Antibody design against a bacterial HotDog ACOT-type protein

The target is a bacterial HotDog ACOT-type domain-containing protein, and this sequence may be just one domain of it: MNRQEPTLRVMPMPRDTNRYGTVFGGVILSYLDIAGALEARKTAPLNYVTVAMNKVEFHQPVFVGDQVSFYTKTIRKGKTSITIEVIVEASRYDNPEEIVQVTSAEIIYVAVDENREPVVIGG

Its binding site is formed mainly by a helix and nearby loops. The binder is an antibody Fv, numbered sequentially along each chain, which starts as: VH: QVQLVQSGAEVKKPGASVKVSCKAFGYTFTSNDIHWVRQAPGQGLEWVGWINPKSGKTNYAQKFQGRVTMTRDTSISTAYMELSRLRSDDTAVYYCARNDPHLLIFDIWGQGTMVTVSS VL: DIQMTQSPSSVSASVGDRVTIACRASESIGIFLNWYQQRPGKAPQLLIYAAQFLQSGVPSRFSGSGSGTDFTLTINSLQPEDFATYYCQQVRSEPYTFGGGTKLEIK

Predicted complex (target, then binder):
Amino acid sequence: MNRQEPTLRVMPMPRDTNRYGTVFGGVILSYLDIAGALEARKTAPLNYVTVAMNKVEFHQPVFVGDQVSFYTKTIRKGKTSITIEVIVEASRYDNPEEIVQVTSAEIIYVAVDENREPVVIGG
Amino acid sequence: QVQLVQSGAEVKKPGASVKVSCKAFGYTFTSNDIHWVRQAPGQGLEWVGWINPKSGKTNYAQKFQGRVTMTRDTSISTAYMELSRLRSDDTAVYYCARNDPHLLIFDIWGQGTMVTVSS
Amino acid sequence: DIQMTQSPSSVSASVGDRVTIACRASESIGIFLNWYQQRPGKAPQLLIYAAQFLQSGVPSRFSGSGSGTDFTLTINSLQPEDFATYYCQQVRSEPYTFGGGTKLEIK
């Protein structure tokens, strides 16, 4: 079974943690949004603005030192919008073979022109 | 389906105590801290503290230390906040809220409990 | 304790206007900032978290920006249902303090 290459891979910094030593989910979502936009550009190299982030569920914490990978897939394309599924996995610092799913999301982007007006994707 | 339902309005005299309940529905009660926030009439939001329903651990804002006690009964998925030695400036709506430990948001709020302290 | 200062304390605006509300933290809170909307007689509702992300169901006319100490909430085309009070909240460290609120009124 061939492993898909992630769209983005990061290692969180200590300043990204809360007082419990876990990485703030907001930082993870910031990277998730970047990864989703990179995936959207594969369909058409346009400027994309995020209009919604749905089905966000955190299942596992992220710790400092974890290697966090973002896997992206286009799941729906509309006239001016595109929906990207992002799955986030962490490889544990202490045991890199331990890979857990941190979170997932569906992100809706709209392609826009220089005036931030919607444009047709691929059209 | 996920909701927090609070006990009804209370009228108390200065010096009394009040105990407000907050019952959780539609999620695993012990998976999230419950925070308490109050709002005096015409005023902003003031954080009171939290309870971890799993461990029973609490943390209170310094202003309320010594007067507030937060407890829970996991068998009925209910958190409680008791405020003692009431004074007129404790008149407020008291809210409970679920805190998401990953995003540190108050994503679900109870409907609020009006506590009126008057002579 | 981290103090959160909101400005203005109230703003009067018309439907269709662009409104910006500011929130300043007394020390750096990174992106550990939430925005809540409170309609009269109702509990607060989460609008924006981690400074910029819209909660599910929140219209795209709302946006949040900022990091560190200075944050803004922007409503790009004000609608009748947006007349409410808005609160920022820091979640960097306990106590999780709120701003004083900004009441948005119809002109």

On the target, a loop from R15 to F24 offers charged and aromatic side chains along with backbone groups. The helix contributes G25, G26, V27, L29, S30 and D33, while M53 and a loop including F58, Q60 and P61 complete the site.

Structures and outcomes here are computed, not measured, with each shift in binding reflecting how a structure prediction model rates that variant's interface. Every trial is made from, and compared with, the best design so far, called the template.

Q: In trial 1, what do heavy-chain H102→G and light-chain R92→K do?

A: They are predicted to destabilize the complex greatly, and neither is kept. In the template, H102 lies against target F58 and forms a backbone-to-backbone hydrogen bond with target G25, while R92 hydrogen-bonds to the backbone of target T17. Glycine removes the ring and lysine offers fewer hydrogen-bond donors, so either could be responsible. The model cannot place the variant reliably.

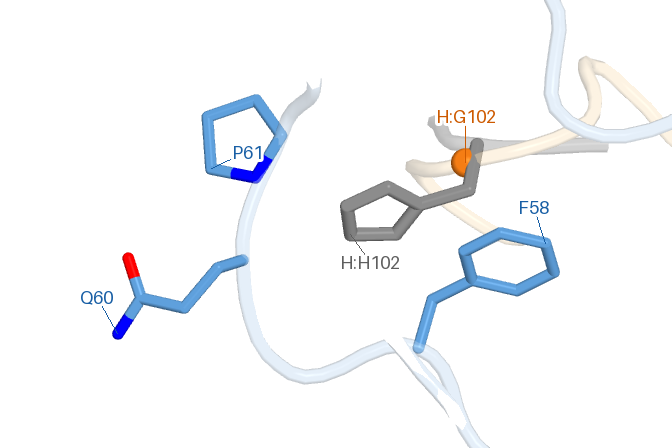
Heavy-chain H102→G is overlaid on the template's pose near target F58, Q60 and P61, with the old side chain gray, the new one orange and target residues blue. These views use one predicted model apiece and draw its polar contacts as dashes; the text follows the consensus of the predictions, so the two can differ.

Q: Trial 2 makes light-chain R92→H alone. How does it fare?

A: The variant is far less likely to bind, by the model, and is dropped. No dependable binding arrangement emerges. Histidine is shorter than arginine and mostly uncharged, so it probably cannot maintain the hydrogen bond to the backbone of target T17.

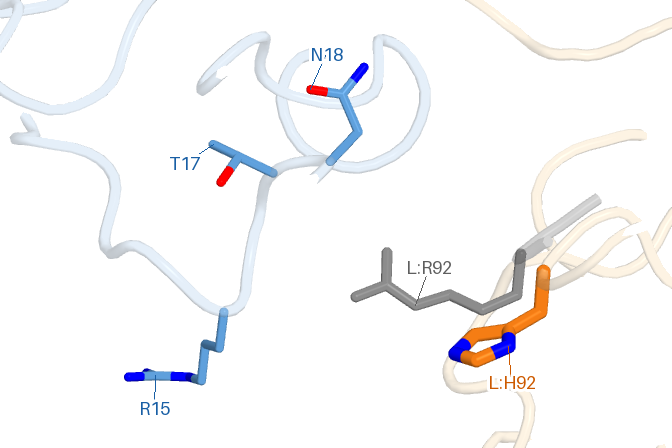
Light-chain R92→H is shown with target R15, T17 and N18.

Q: What follows from heavy-chain L103→G with light-chain Q52→N and E94→W in trial 3?

A: The set is predicted to be strongly deleterious, so the template stands. Beforehand, L103 rests on target G25 and F58, Q52 grazes target S30, and E94 forms a salt bridge with target R19. The new contacts are uncertain, but removing both a hydrophobic side chain and a charge pair plausibly explains the loss.

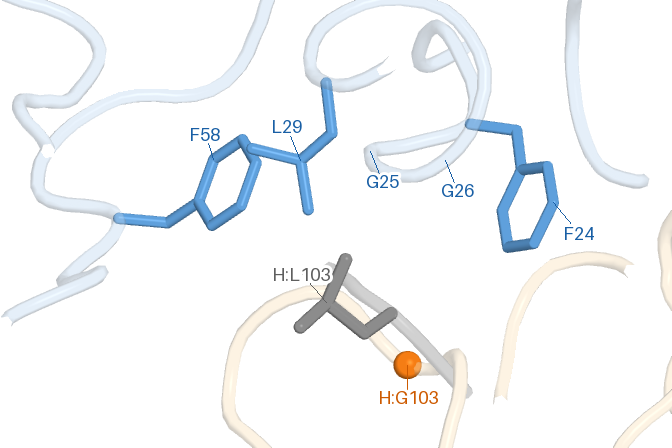
Heavy-chain L103→G is overlaid on the template's pose near target F24, G25, G26, L29 and F58.

Q: What does heavy-chain N99→L do in trial 4?

A: It is predicted to stabilize the complex and enters the template. The asparagine, in CDR-H3, has no consistent contact with the target, whereas leucine settles against target Y20. Light-chain F32 also gains contact with target N18. A nonpolar side chain probably suits the tyrosine ring better than a polar amide does.

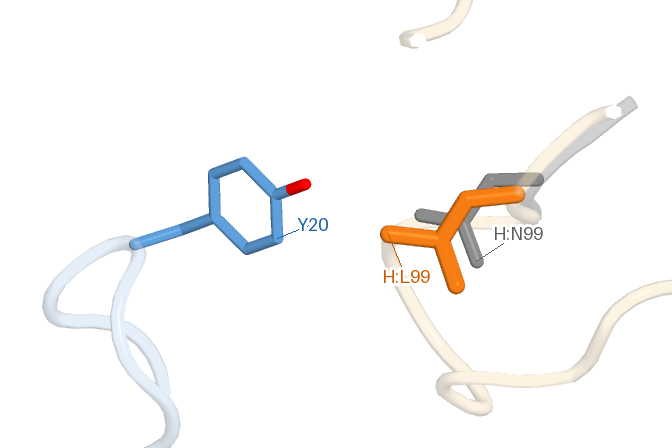
Heavy-chain N99→L is shown beside target Y20.

Q: Trial 5 makes heavy-chain P101→M in the same loop. What is the effect?

A: The change is predicted to be about neutral, and proline stays. Both side chains lean on target Y20, although the variant loses the contact between light-chain F32 and target N18. Either nonpolar residue seems adequate here, with no evident reward for extra length.

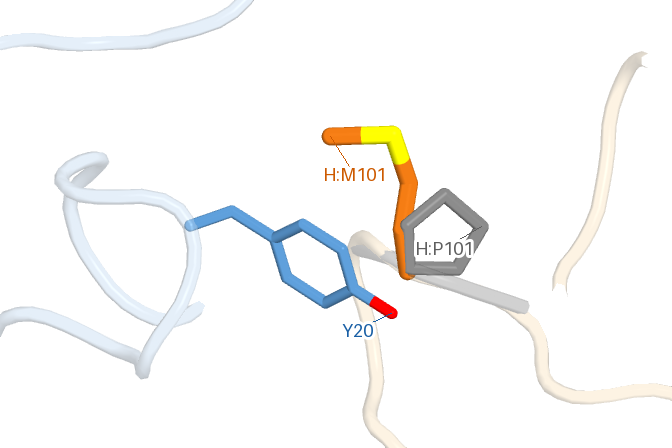
Heavy-chain P101→M is shown beside target Y20.

Q: How does trial 6 turn out, with heavy-chain L99→V, L103→M and L104→D?

A: By the model, binding becomes much less likely, and all three leucines stay. In the template, L99 touches target Y20, L103 meets target G25 and F58, and L104 lies against target Y20 and F24. The variant has no trustworthy placement. Burying aspartate's charge between aromatic rings is a likely cost, though this trial does not isolate it.

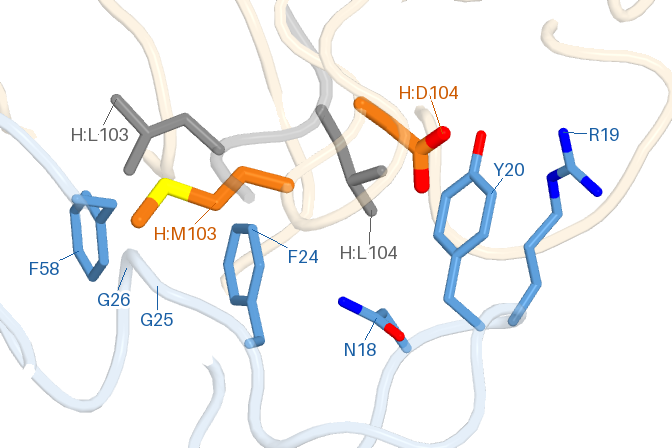
Heavy-chain L103→M and L104→D are overlaid on the template's pose near target Y20, F24, G25 and F58.

Q: Trial 7 pairs heavy-chain D33→A with light-chain I31→N. What happens?

A: The pair is predicted to destabilize the complex severely and is discarded. Heavy-chain D33, in CDR-H1, makes a salt bridge with target R19 and a hydrogen bond with target Y20. Light-chain I31, in CDR-L1, covers target F24, G26 and V27. The variant's contacts are unresolved, but alanine cannot make those polar bonds, and asparagine probably suits the nonpolar patch poorly.

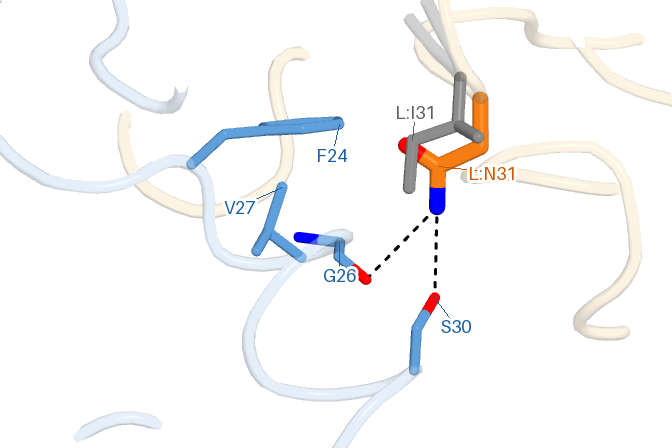
Light-chain I31→N is shown with target F24, G26, V27 and S30.

Q: What comes of light-chain F32→Y and E94→R in trial 8?

A: Together they are predicted to be highly deleterious, leaving the template unchanged. There, F32 sits against target N18 and F24, and E94 pairs with target R19. The model finds no convincing fit for the variant. Arginine would put a positive charge beside another, which looks more disruptive than tyrosine's added hydroxyl.

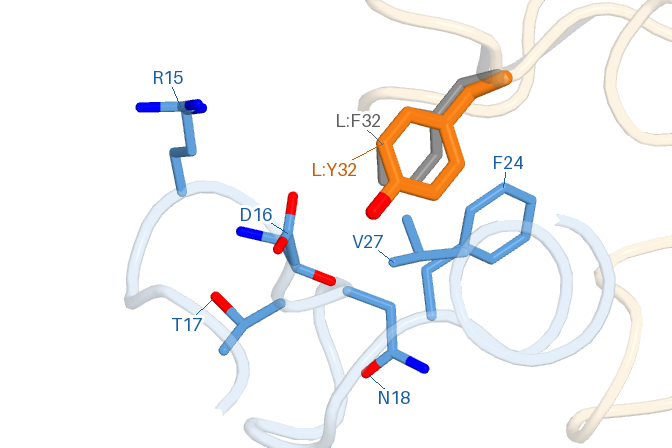
Light-chain F32→Y is overlaid on the template's pose near target D16, T17, N18 and F24.

Q: Trial 9 combines heavy-chain H102→F with light-chain F32→Y and E94→D. What is the result?

A: The combination is predicted to be beneficial, and all three changes are carried forward. Heavy-chain F102 keeps the backbone bond to target G25 and extends its packing from target F58 to Q60 and P61. Light-chain Y32 still touches target F24 and trades contact with target N18 for hydrogen bonds to the backbone of target D16 and T17. The shorter light-chain D94 only brushes target R19, while light-chain R92 gains a bond to the backbone of target R15.

No single change can take the credit. However, F32→Y appears in both trials 8 and 9, which suggests that E94→R is the main liability in trial 8.

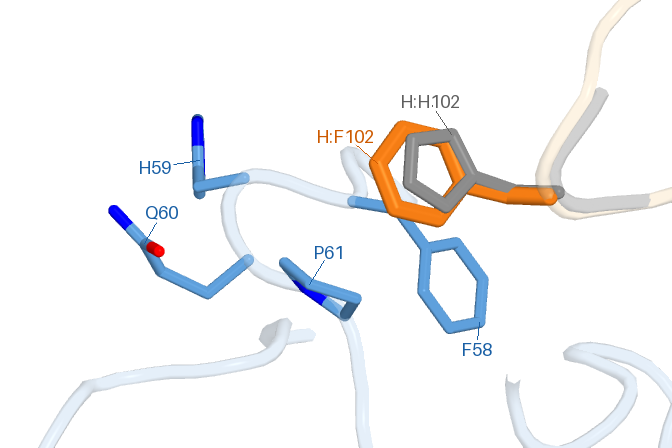
Heavy-chain H102→F is shown with target F58, H59, Q60 and P61.

Q: What do heavy-chain F102→V and L103→M do in trial 10?

A: Their predicted effect is roughly neutral, and they are not adopted. Valine keeps the backbone bond to target G25 and the contact with target F58, but no longer reaches target Q60 or P61. Methionine retains leucine's contacts and adds target L29. A loss and a gain may cancel, or both may be minor.

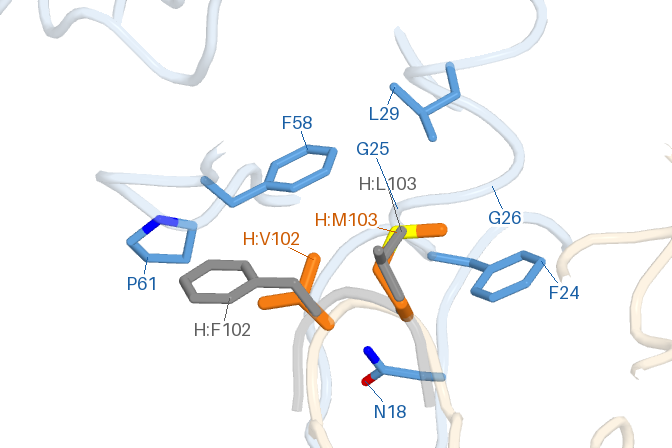
Heavy-chain F102→V and L103→M are shown with target G25, L29, F58 and P61.

Q: Trial 11 makes light-chain D94→Y, in CDR-L3. How does it fare?

A: It is predicted to destabilize the complex greatly, so aspartate stays. Tyrosine engages target R19 more than aspartate does, both lying against it and hydrogen-bonding to it. Yet light-chain Y32 loses its bond to the backbone of target D16, and light-chain R92 loses its bond to that of target R15. Losing the negative charge, or shifting the loop with a bulky ring, may outweigh the local gain.

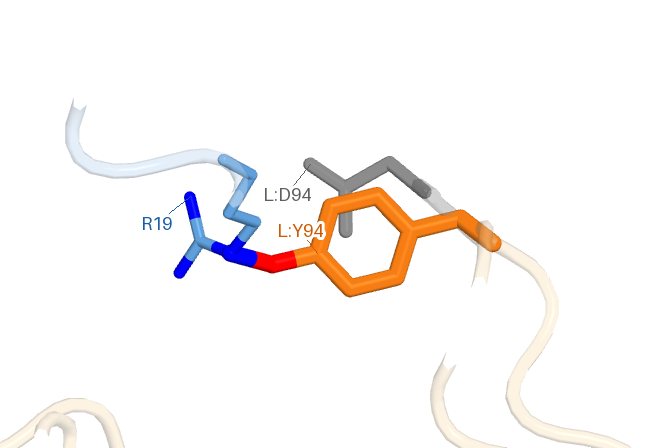
Light-chain D94→Y is shown beside target R19.

Q: What follows from heavy-chain I105→T and light-chain Q52→R in trial 12?

A: This variant is more likely to bind, by the model, and becomes the template. Neither residue at heavy-chain 105 makes a lasting target contact. In CDR-L2, glutamine's faint touch on target S30 gives way to a salt bridge between arginine and target D33. Elsewhere, heavy-chain D33 gains packing against target Y20, and light-chain I31 loses contact with target V27. The new charge pair is the likeliest explanation, though threonine could act indirectly.

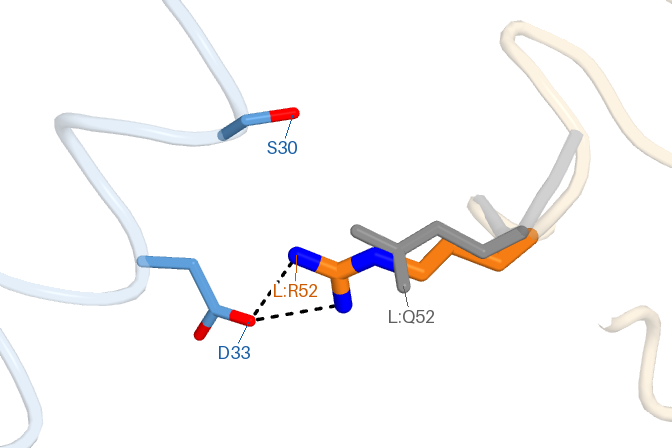
Light-chain Q52→R is shown with target S30 and D33.

Q: Trial 13 makes heavy-chain F102→S and L103→G. What happens?

A: These changes are predicted to be strongly deleterious and are dropped. The template's two side chains together cover target G25, F58, Q60 and P61, and without them the model settles on no reliable arrangement. Unlike valine and methionine in trial 10, serine and glycine offer little nonpolar surface, which this patch appears to need.

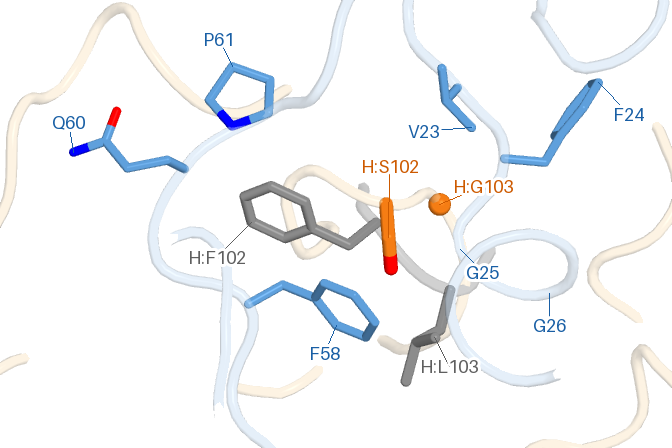
Heavy-chain F102→S and L103→G are shown with target G25, F58, Q60 and P61.

Q: How does trial 14 turn out, with heavy-chain S31→G and light-chain Y32→W and R52→Q?

A: The model makes binding far less likely, and the template holds. S31 has no regular target contact, Y32 bonds to the backbone of target D16 and T17, and R52 pairs with target D33. The variant's position is uncertain. Tryptophan is bulkier and lacks the hydroxyl, and glutamine gives up the charge, so both may contribute.

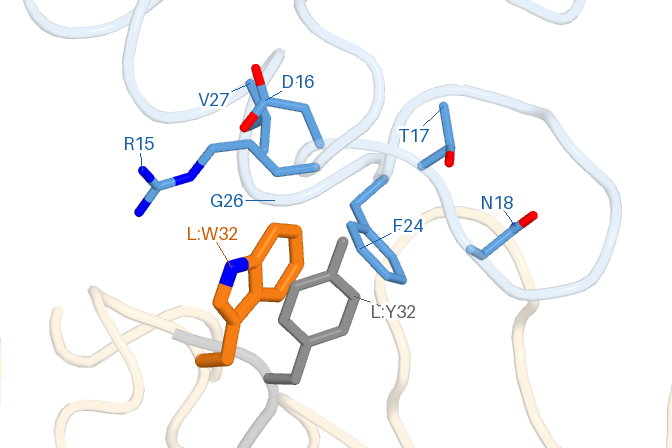
Light-chain Y32→W is shown with target D16, T17, N18 and F24.

Q: What comes of heavy-chain P101→F and L103→M with light-chain Y32→Q in trial 15?

A: They are predicted to destabilize the complex severely, and none is kept. Phenylalanine meets target Y20 as proline does, and methionine adds target G26 and L29 to leucine's contacts. Glutamine still touches target F24 but lacks tyrosine's bonds to target D16 and T17. Since trial 10 tolerates L103→M, those missing bonds are a plausible cause, although bulk at heavy-chain 101 may also matter.

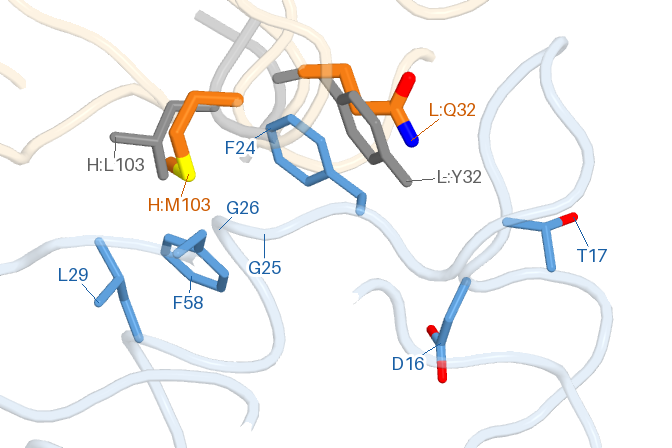
Heavy-chain L103→M and light-chain Y32→Q are shown with target D16, T17, F24, G25, L29 and F58.

The best design overall is the template from trial 12, carrying heavy-chain N99→L, H102→F and I105→T with light-chain F32→Y, Q52→R and E94→D. By the model it is far more likely to bind than the starting design, and its predicted interface is moderately confident.

Its sequence is: VH: QVQLVQSGAEVKKPGASVKVSCKAFGYTFTSNDIHWVRQAPGQGLEWVGWINPKSGKTNYAQKFQGRVTMTRDTSISTAYMELSRLRSDDTAVYYCARLDPFLLTFDIWGQGTMVTVSS VL: DIQMTQSPSSVSASVGDRVTIACRASESIGIYLNWYQQRPGKAPQLLIYAARFLQSGVPSRFSGSGSGTDFTLTINSLQPEDFATYYCQQVRSDPYTFGGGTKLEIK

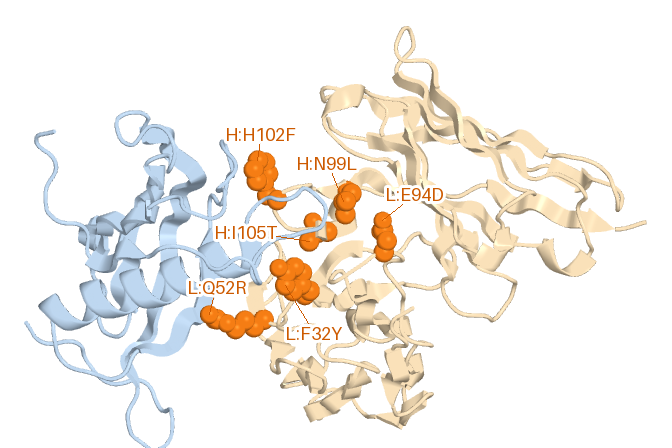
The whole final complex is shown with the target pale blue, the binder pale orange and side chains that differ from the start as orange spheres.

For this target, the predictions favor a nonpolar CDR-H3 surface. Heavy-chain L99, P101 and L104 gather around target Y20, while heavy-chain 102 and 103 need hydrophobic side chains against target F58, with the backbone of 102 bonding to target G25. Light-chain I31, Y49, A50 and F53 extend this cover over target F24, G26, L29 and M53.

Around that core, the predictions favor matched polar partners: light-chain Y32 and R92 for the target backbone from R15 to T17, and light-chain R52 opposite target D33. Target R19 appears to want acids, and both heavy-chain D33 and light-chain D94 form salt bridges with it in the final model.

The clearest things to avoid, each predicted to be deleterious alone, are histidine at light-chain 92 and tyrosine at light-chain 94. Combined changes also argue against stripping or charging the hydrophobic core, placing a positive charge beside target R19, and replacing light-chain Y32 with tryptophan or glutamine.